Interviewer: The target is subunit F of an archaeal V-type ATP synthase: MDIVVVGEENFTIGFRLAGVKRSIYAQYPEEYERALDGLLTDATAGIVIIPHHILHELSSSLRRRIEETTQPVVFPVGEKRNIDIKNQIIKVVGVDLWK

The starting antibody Fv, numbered sequentially along its heavy (H:) and light (L:) chains, is: VH: QVQLQESGPGLVKPSETLSLTCTVSGGSISEAGLSWGWIRQPPGKGLEWIGSILHTGRAFYNPSLKSRVTISVDTSKNQFSLKMNSMTAADTAVYYCARAEPHRLPDGTIKYVNAFDYWGQGTLVTVSS VL: QSALTQPPSVSGAPGQRVAISCTGSSANAVDGDPFHWYQQLPRTAPKLLIYGNKYRASGVPDRFSGSQSGTSASLVITGLQPEDEADYFCQSYDRSLRAPVFGTGTKVTVL

Predicted structure:
């Protein structure tokens, strides 16, 4: 099961430096919609990390799929408040991605 | 491989509604990550993006046309369609359907961009009384 | 409301190099937004040449190359051939419209 980060370079680079190997560039709502729709049916995707701010740009049906899914787990992340989210990811993944 | 074909009337009266269908063959419209677009070109002029649709039914529109455009998809027929209300002479153009796919870079990163890699041959729509 | 600006025409003799510029305004061509290029032969649909600034589409000869600097992009054709006589369009994204936008188009004439 892979960890996948989706976003612009400034969002994804910190996760890539921390060891996340799978990245998807997306900037605009259509791009996020396409990427997330694909990842929700991807049997290899375990955790998907997205910027929190794009949630309200997604279609309501995609937001419901994201909230209800257990594989992949979709983690919305705010850039300044990553400490609690790190701990939540460690609990789900079982490893510290930042070490 | 993938082929796109526009179909619909070549002549539309002013104020009436244009209806075009794009039929996809050699590939599936339901493949995730693809974007299905309508682009037009007035004779002797440049290209204008009208809108795009995903297989889920989520559509995106050029803001200048949004009030009179509806794009829809029928995945069971492997087709997507354009309706444009209130046609005028300024809407006379060749109408293309097209596909955009994600691109894999050498480092493995995937970019979702609107680079249209397959186009239909286009259909001329004339708006004339 | 924005088109990317291209020169209306460029010309060159067979074997020469031509370059086509594509310039955005501050509203539509921002650092990081990729540029794409299309060739449109007479009476045909556009064909993707370059995507993501510099990547050639399948079957596109090495004599076509693309680059991006700031809010501008360039398509270069080296070793110009008679079959390269066509219209060329750039494409990028307009952040204010939240939509793809095309350039004004450039006719390449082979002398």
């Amino acid at each position: 099961m892979d960890i996948v980060v989706v976003g612009e370079e400034n969002f994804t680079i910190g996760f890539r430096l921390a060891g996340v190997k799978r990245s998807i560039y997306a900037q605009y709502p259509e791009e996020y919609e396409r990427a997330l729709d694909g990842l929700l049916t991807d049997a290899t995707a375990g955790i998907v990390i997205i910027p929190h701010h794009i949630l309200h740009e997604l279609s309501s049906s995609l937001r419901r799929r994201i909230e209800e899914t257990t594989q992949p787990v979709v983690f919305p992340v705010g850039e300044k408040r990553n400490i609690d989210i790190k701990n939540q990811i460690i609990k789900v993944v079982g490893v510290d991605l930042w070490k | 491989q993938v082929q796109l074909q526009e179909s619909g009337p070549g002549l539309v009266k002013p104020s009436e509604t244009l209806s075009l269908t794009c039929t996809v063959s050699g590939g599936s419209i339901s493949e995730a990550g693809l974007s299905w677009g309508w682009i037009r070109q007035p004779p002797g002029k440049g290209l204008e993006w009208i809108g795009s649709i995903l297989h889920t039914g989520r559509a995106f529109y050029n803001p200048s046309l949004k009030s009179r455009v509806t794009i829809s998809v029928d995945t069971s027929k492997n087709q997507f369609s354009l309706k444009m209300n209130s046609m005028t002479a300024a809407d006379t153009a060749v109408y293309y359907c097209a596909r955009a796919e994600p691109h894999r870079l050498p480092d493995g990163t995937i970019k979702y961009v609107n680079a249209f890699d397959y186009w239909g041959q286009g259909t001329l729509v004339t708006v004339s009384s | 409301q924005s088109a990317l600006t291209q020169p209306p025409s460029v010309s060159g003799a067979p074997g020469q190099r031509v370059a086509i510029s594509c310039t955005g305004s501050s509203a539509n061509a921002v650092d990081g937004d990729p540029f794409h290029w299309y060739q449109q032969l007479p009476r045909t649909a556009p064909k993707l040449l370059i995507y993501g600034n510099k990547y050639r589409a399948s079957g596109v000869p090495d004599r076509f190359s693309g680059s991006q600097s700031g809010t501008s992009a360039s398509l270069v054709i080296t070793g110009l051939q008679p079959e390269d006589e066509a219209d060329y369009f750039c494409q990028s994204y307009d952040r204010s419209l939240r939509a793809p936008v095309f350039g004004t188009g450039t006719k390449v004439t082979v002398l």

Designer: All structures and outcomes here are computed predictions, not measurements.

Interviewer: What does H:p.Tyr112Trp + L:p.Arg95Leu do?

Designer: It is predicted to destabilize the complex severely. In the starting design, our reference, H:Tyr112 of CDR-H3 rests against the target's Ile24, Glu31, Arg34 and Ala35, while L:Arg95 of CDR-L3 hydrogen-bonds to target Tyr28. The variant has no reliable placement. Tryptophan may be too bulky and leucine cannot form that bond, but their effects cannot be separated.

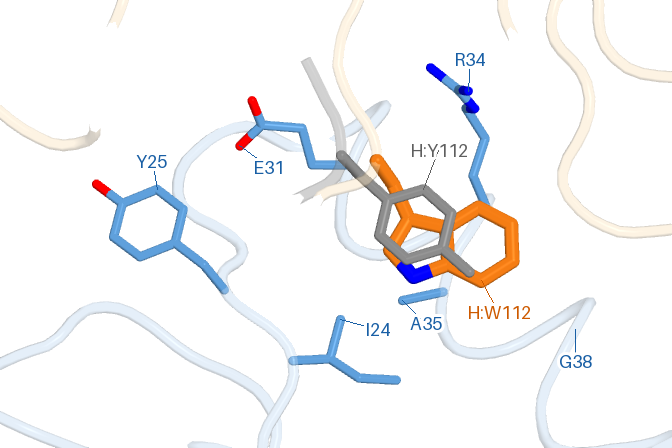
H:p.Tyr112Trp near target Ile24, Glu31, Arg34 and Ala35, with the old side chain gray, the new one orange and target residues blue. Dashes in these pictures mark polar contacts in a single prediction; the text follows the consensus of the predictions, so the two can differ.

Interviewer: And H:p.Leu54Asp?

Designer: Predicted binding is greatly reduced. H:Leu54 in CDR-H2 lies against target Glu33 and Arg34, and with aspartate the model finds no convincing arrangement. Those residues are charged, but their carbon stems probably suit a nonpolar partner, and Glu33 could repel another acid.

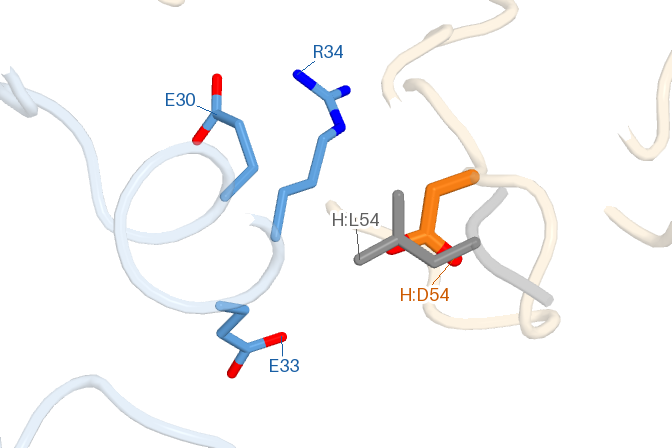
H:p.Leu54Asp beside target Glu30, Glu33 and Arg34.

Interviewer: How does L:p.Arg95Ser fare?

Designer: This mutation alone is expected to hurt badly. The arginine hydrogen-bonds to target Tyr28, whereas the serine variant has no dependable docking. Serine can form hydrogen bonds too, so the long side chain's reach may matter.

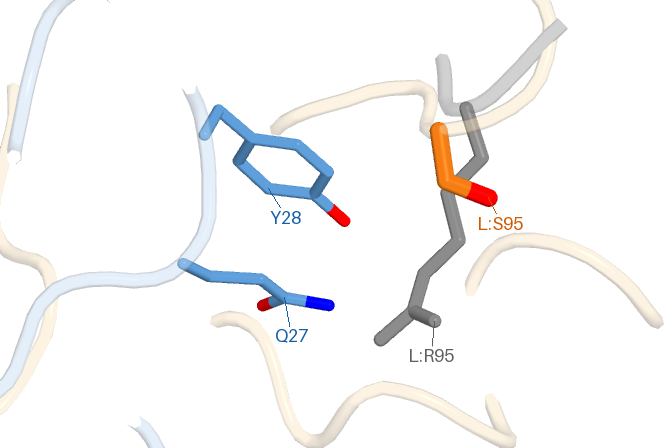
L:p.Arg95Ser overlaid on the reference pose, near target Gln27 and Tyr28.

Interviewer: What about H:p.Ala32Gly + H:p.Arg58Val + L:p.Arg98Leu?

Designer: Predicted binding is improved, and this becomes the reference. Position H:32 in CDR-H1 only grazes the target either way. In CDR-H2, H:Val58 keeps the packing on target Glu33 and Ser59, but gives up arginine's salt bridge to Glu33 and hydrogen bond to the Glu57 backbone. In CDR-L3, L:Leu98 loses the salt bridge to target Glu57 and finds no stable partner. Elsewhere, H:Phe60 gains packing on target Glu33, and H:Thr109 loses its bond to target Ser23. These changes, mostly losses, do not explain the gain.

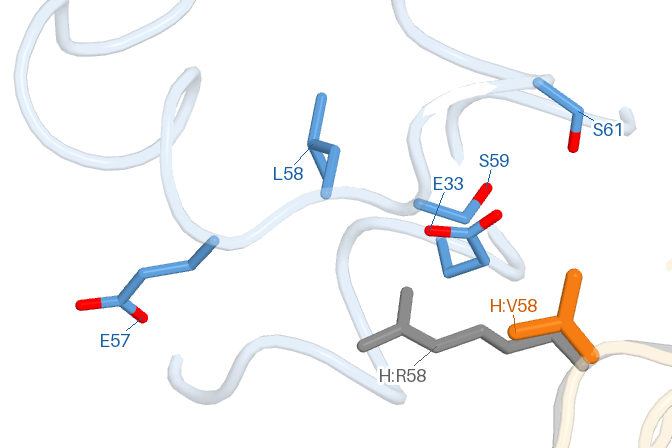
H:p.Arg58Val near target Glu33, Glu57 and Ser59.

Interviewer: Next is H:p.Leu34Asp + H:p.Glu101Tyr + H:p.Lys111Trp.

Designer: The set is predicted to destabilize the complex strongly. In the reference, H:Leu34 of CDR-H1 and H:Glu101 of CDR-H3 brush target Arg34, and H:Lys111 lies on target Tyr25. The variant docks differently: the aspartate and tyrosine skim target Ile13 and Glu9, and the tryptophan makes a backbone hydrogen bond with target Arg16. These contacts evidently do not compensate for the original arrangement.

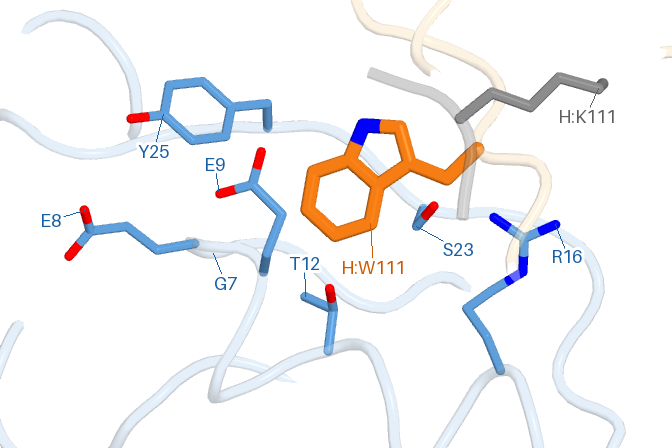
H:p.Lys111Trp with the old binder overlaid on the new pose, near target Arg16, Ser23 and Tyr25.

Interviewer: What happens with H:p.Gly33Trp + H:p.Lys111Leu?

Designer: Predicted binding drops sharply. H:Gly33 in CDR-H1 bonds to target Arg34 through its backbone, and H:Lys111 meets target Tyr25; the variant has no trustworthy pose. Such a close backbone approach may leave no room for tryptophan, though losing the lysine could also contribute.

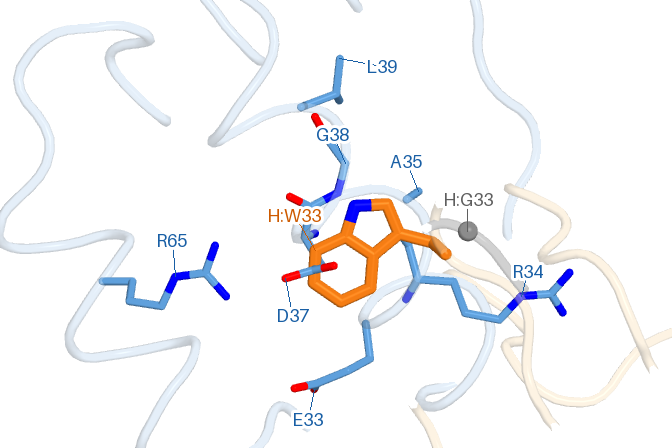
H:p.Gly33Trp overlaid on the reference pose, near target Arg34, Asp37 and Gly38.

Interviewer: And L:p.Asp33Ser?

Designer: It is predicted to stabilize the complex, so it is carried into the reference. In CDR-L1, the aspartate hydrogen-bonds to target Gln27 and Tyr28. Serine keeps the Tyr28 bond, and the backbone of neighbouring L:Gly32 takes over at Gln27. A small neutral donor may let the loop settle better, with less negative charge near an acidic stretch of the target.

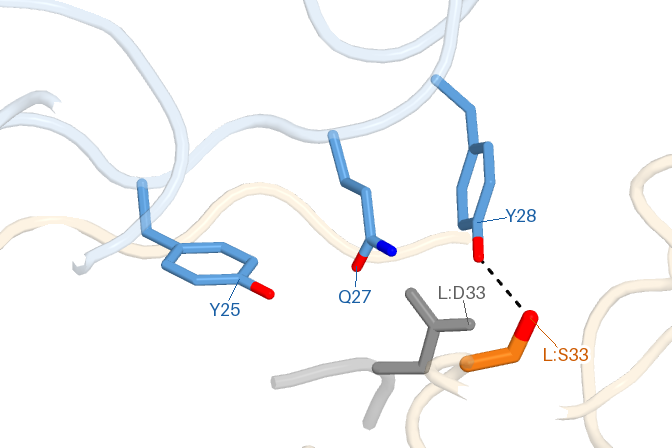
L:p.Asp33Ser near target Tyr25, Gln27 and Tyr28.

Interviewer: How about H:p.Ile110Tyr + H:p.Tyr112Val + L:p.Tyr93Leu?

Designer: Together they are expected to hurt considerably. H:Ile110 pairs backbone to backbone with target Ser23 and Tyr25, and H:Tyr112 does so with Tyr25, like an added β-strand. L:Tyr93 in CDR-L3 leans on target Tyr28. No credible pose remains. Backbone pairing plausibly needs well-fitting side chains to hold it, and two aromatic contacts are replaced at once.

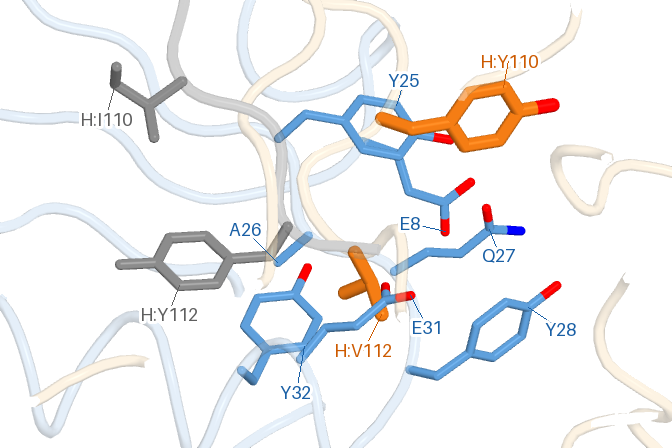
H:p.Tyr112Val and H:p.Ile110Tyr overlaid on the reference pose, near target Tyr25, Tyr28 and Glu31.

Interviewer: What comes of H:p.Gly32Lys + H:p.Leu34Asp + L:p.Tyr93Thr?

Designer: Predicted binding is much reduced, with no reliable docking. H:Gly32 and H:Leu34 only skim target Asp37 and Arg34, so their replacements might act through the shape of CDR-H1. Threonine also removes the ring that meets target Tyr28. Any of these could be responsible.

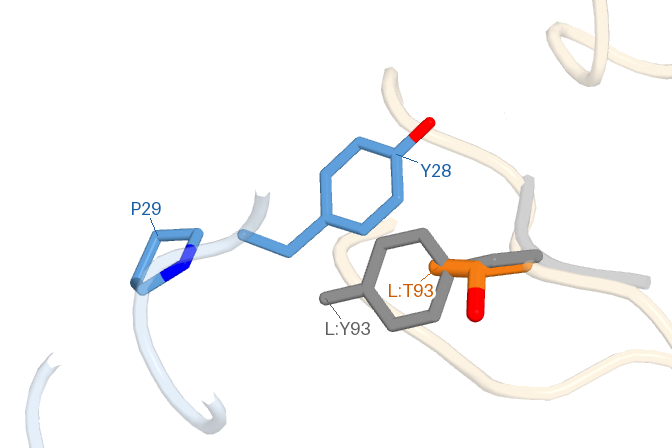
L:p.Tyr93Thr overlaid on the reference pose, near target Tyr28 and Pro29.

Interviewer: And H:p.Leu34Tyr + H:p.Tyr112Trp + L:p.Arg95Thr?

Designer: This variant is predicted to destabilize the complex heavily, and its placement is uncertain. It enlarges both the marginal H:Leu34 and the closely surrounded H:Tyr112, and shortens L:Arg95, which now packs against target Tyr28. Given the serine result, losing that arginine might be enough, so the tryptophan's own effect stays unknown.

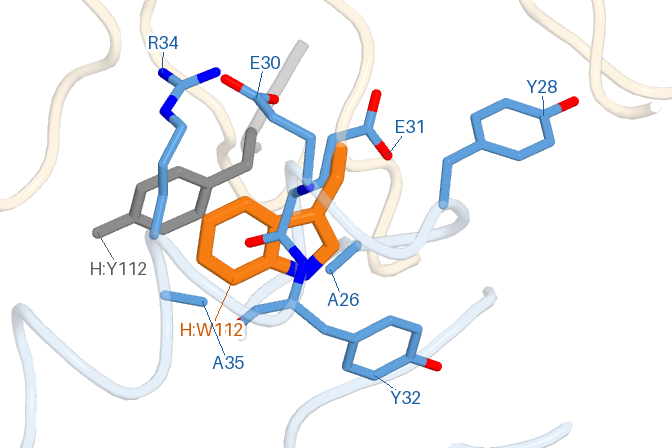
H:p.Tyr112Trp overlaid on the reference pose, near target Glu31, Arg34 and Ala35.

Interviewer: What does L:p.Tyr93Gln + L:p.Arg95Tyr give?

Designer: A large fall in predicted binding. Both original residues press against target Tyr28, and the variant finds no settled position. Supplying a ring at L:95 does not rescue removing one at L:93, which suggests that the exact geometry matters.

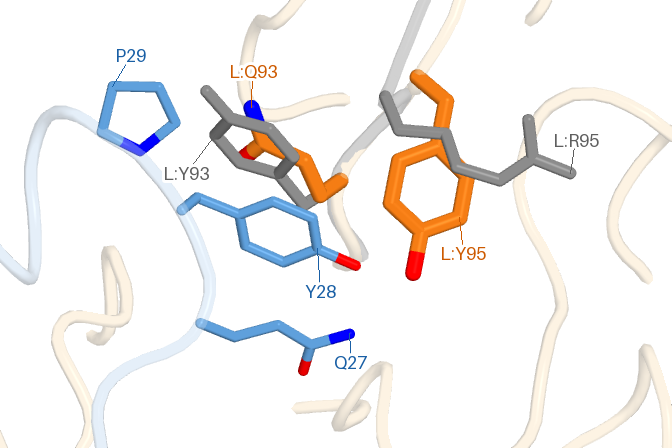
L:p.Arg95Tyr and L:p.Tyr93Gln overlaid on the reference pose, near target Gln27, Tyr28 and Pro29.

Interviewer: Consider H:p.Gly33Asn + H:p.Thr109Gly + H:p.Asn114Asp.

Designer: That is expected to hurt severely. Besides the H:Gly33 bond to target Arg34, the reference has H:Thr109 bonding to target Ser23 and touching Ile24, and H:Asn114 bonding to target Glu31. The variant cannot be placed with confidence. Glycine removes the threonine's hydroxyl, and aspartate would face another acid, so there are several plausible causes.

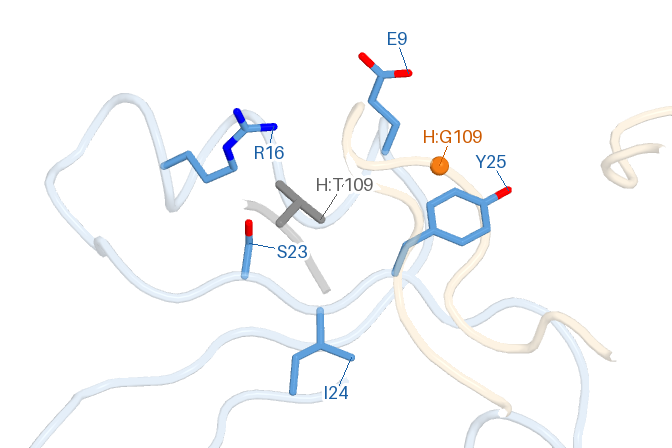
H:p.Thr109Gly overlaid on the reference pose, near target Ser23, Ile24 and Tyr25.

Interviewer: What about L:p.Tyr93Ser by itself?

Designer: Predicted binding is greatly reduced. Tyrosine packs against target Tyr28, while serine leaves no dependable pose. With this position isolated, the broad aromatic face looks important, as a hydroxyl alone does not substitute.

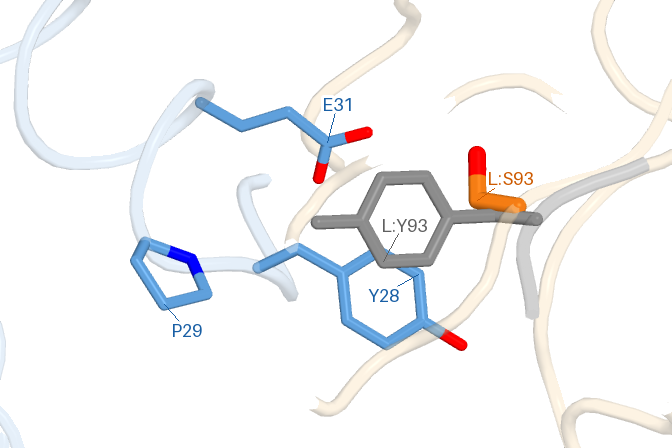
L:p.Tyr93Ser overlaid on the reference pose, near target Tyr28, Pro29 and Glu31.

Interviewer: And H:p.Asn114Tyr + L:p.Tyr93Lys?

Designer: The pair is predicted to destabilize the complex markedly. H:Tyr114 trades asparagine's bond to target Glu31 for a backbone bond, and packs on Tyr28 and Glu30. L:Lys93 still meets target Tyr28, adding a backbone bond there and packing on Gln27. The contacts alone do not explain the drop, although losing the L:93 ring fits the serine result.

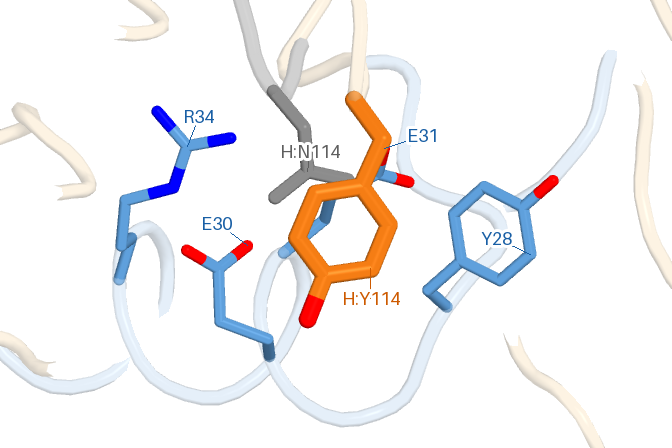
H:p.Asn114Tyr near target Tyr28, Glu30, Glu31 and Arg34.

Interviewer: How does H:p.Leu34Val + H:p.Ser35Asn + H:p.Ile110Phe do?

Designer: It is expected to hurt a great deal, and no convincing pose emerges. Next to the marginal H:Leu34, H:Ser35 hydrogen-bonds to target Glu30 and lies against Arg34, while H:Ile110 pairs with the target's strand. Larger side chains might crowd either site, but neither is tested alone.

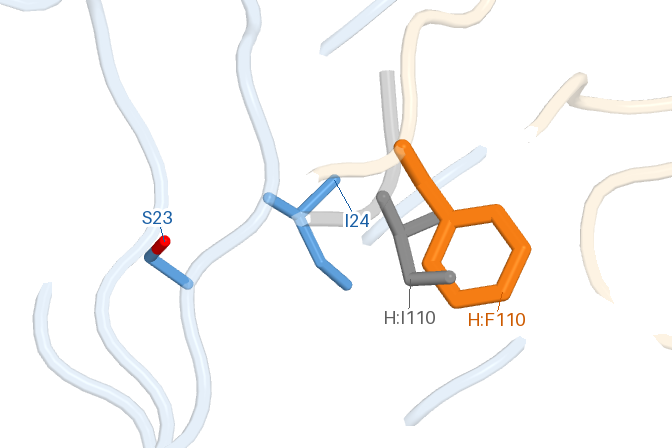
H:p.Ile110Phe near target Ser23 and Ile24.

Interviewer: What about H:p.Leu34Asp + H:p.Asn114Thr?

Designer: Predicted binding falls steeply, leaving the docking unresolved. Threonine may be too short to reproduce the H:Asn114 bond to target Glu31. Aspartate could disturb CDR-H1, since H:Leu34 hardly meets target Arg34 and may serve mainly as internal support.

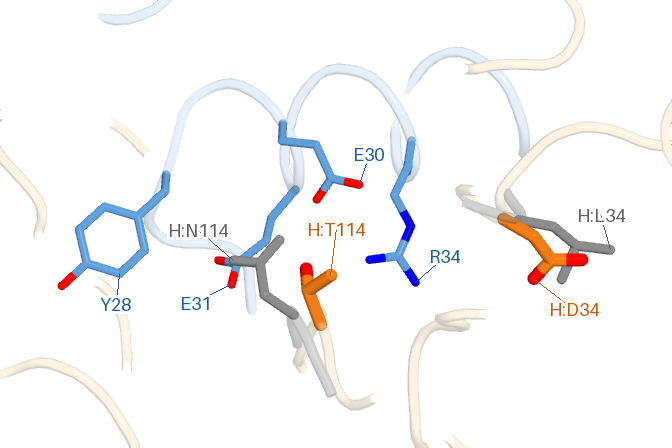
H:p.Asn114Thr and H:p.Leu34Asp overlaid on the reference pose, near target Glu30, Glu31 and Arg34.

Interviewer: And H:p.Asn114Ser alone?

Designer: It is predicted to destabilize the complex strongly. The binder shifts, and serine bonds to the backbone of target Lys91 in place of Glu31. H:Ala100 loses its backbone bond to target Arg34, H:Asp107 its salt bridge to target Arg16, and H:Ile110 its pairing with target Ser23. The asparagine's size and neutral amide seem to help position all of CDR-H3.

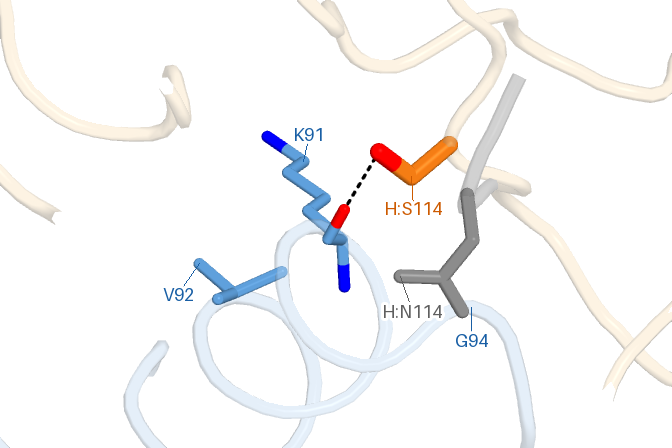
H:p.Asn114Ser with the old binder overlaid on the new pose, near target Lys91, Val92 and Gly94.

Interviewer: What does H:p.His55Arg + H:p.Val58Arg do?

Designer: It is expected to help, and becomes the reference. In CDR-H2, H:His55 hydrogen-bonds to target Asp37; arginine forms a salt bridge there and bonds to the Asp37 backbone and Thr41. Restoring H:Arg58 keeps the packing on target Glu33 and Ser59 and recovers the Glu33 salt bridge and Glu57 backbone bond, though H:Phe60 loses contact with Glu33. Long, positive side chains plausibly suit this acidic patch, but neither mutation can take sole credit.

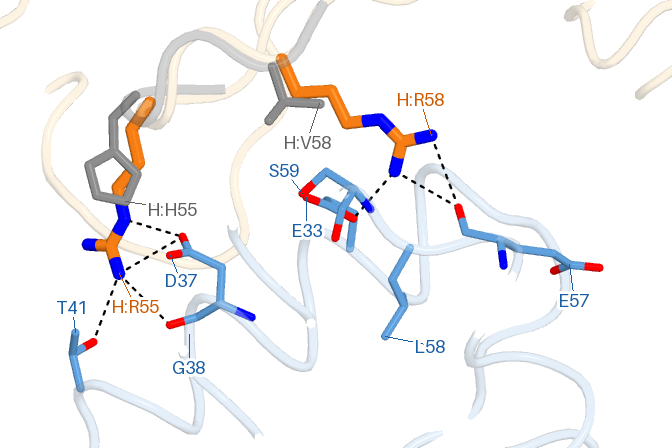
H:p.Val58Arg and H:p.His55Arg near target Glu33, Asp37, Thr41 and Glu57.

Interviewer: Which design is best overall?

Designer: That one, with a confidently modelled interface and predicted binding far better than the start. Its net changes are H:p.Ala32Gly + H:p.His55Arg + L:p.Asp33Ser + L:p.Arg98Leu, and L:Leu98 now rests on target Pro29.

Its sequence is: VH: QVQLQESGPGLVKPSETLSLTCTVSGGSISEGGLSWGWIRQPPGKGLEWIGSILRTGRAFYNPSLKSRVTISVDTSKNQFSLKMNSMTAADTAVYYCARAEPHRLPDGTIKYVNAFDYWGQGTLVTVSS VL: QSALTQPPSVSGAPGQRVAISCTGSSANAVDGSPFHWYQQLPRTAPKLLIYGNKYRASGVPDRFSGSQSGTSASLVITGLQPEDEADYFCQSYDRSLLAPVFGTGTKVTVL

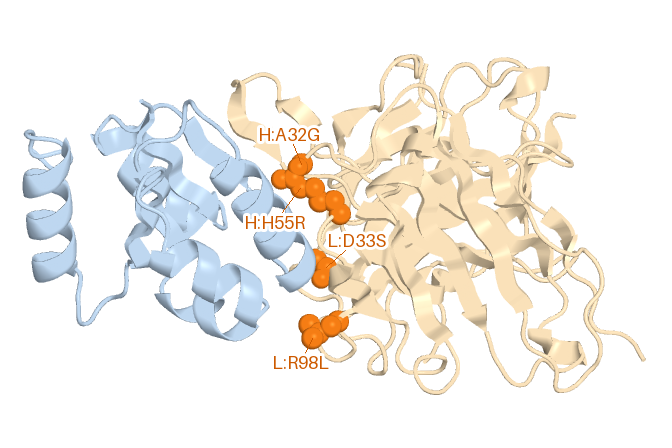
The final complex, with the target pale blue, the binder pale orange and side chains that differ from the start as orange spheres.

Interviewer: So what does this target want from a binder?

Designer: The predictions favor a CDR-H3 that pairs with the target's Ser23 to Tyr25 strand through H:Ile110 and H:Tyr112, with that tyrosine against the adjacent helix and the amide of H:Asn114 beside target Glu31. Around target Tyr28, they favor aromatic L:Tyr93, long L:Arg95 and small, neutral L:Ser33. Along the helix, they favor nonpolar H:Leu54 flanked by H:Arg55 and H:Arg58, which meet target Asp37 and Glu33.

The clearest things to avoid are an acid at H:54 and shrinking L:93, L:95 or H:114 to serine. Keeping H:Gly33 and H:Ser35 small near target Arg34, and leaving H:Leu34 and H:109 to H:112 unchanged, also looks prudent, although that evidence comes only from combined mutations.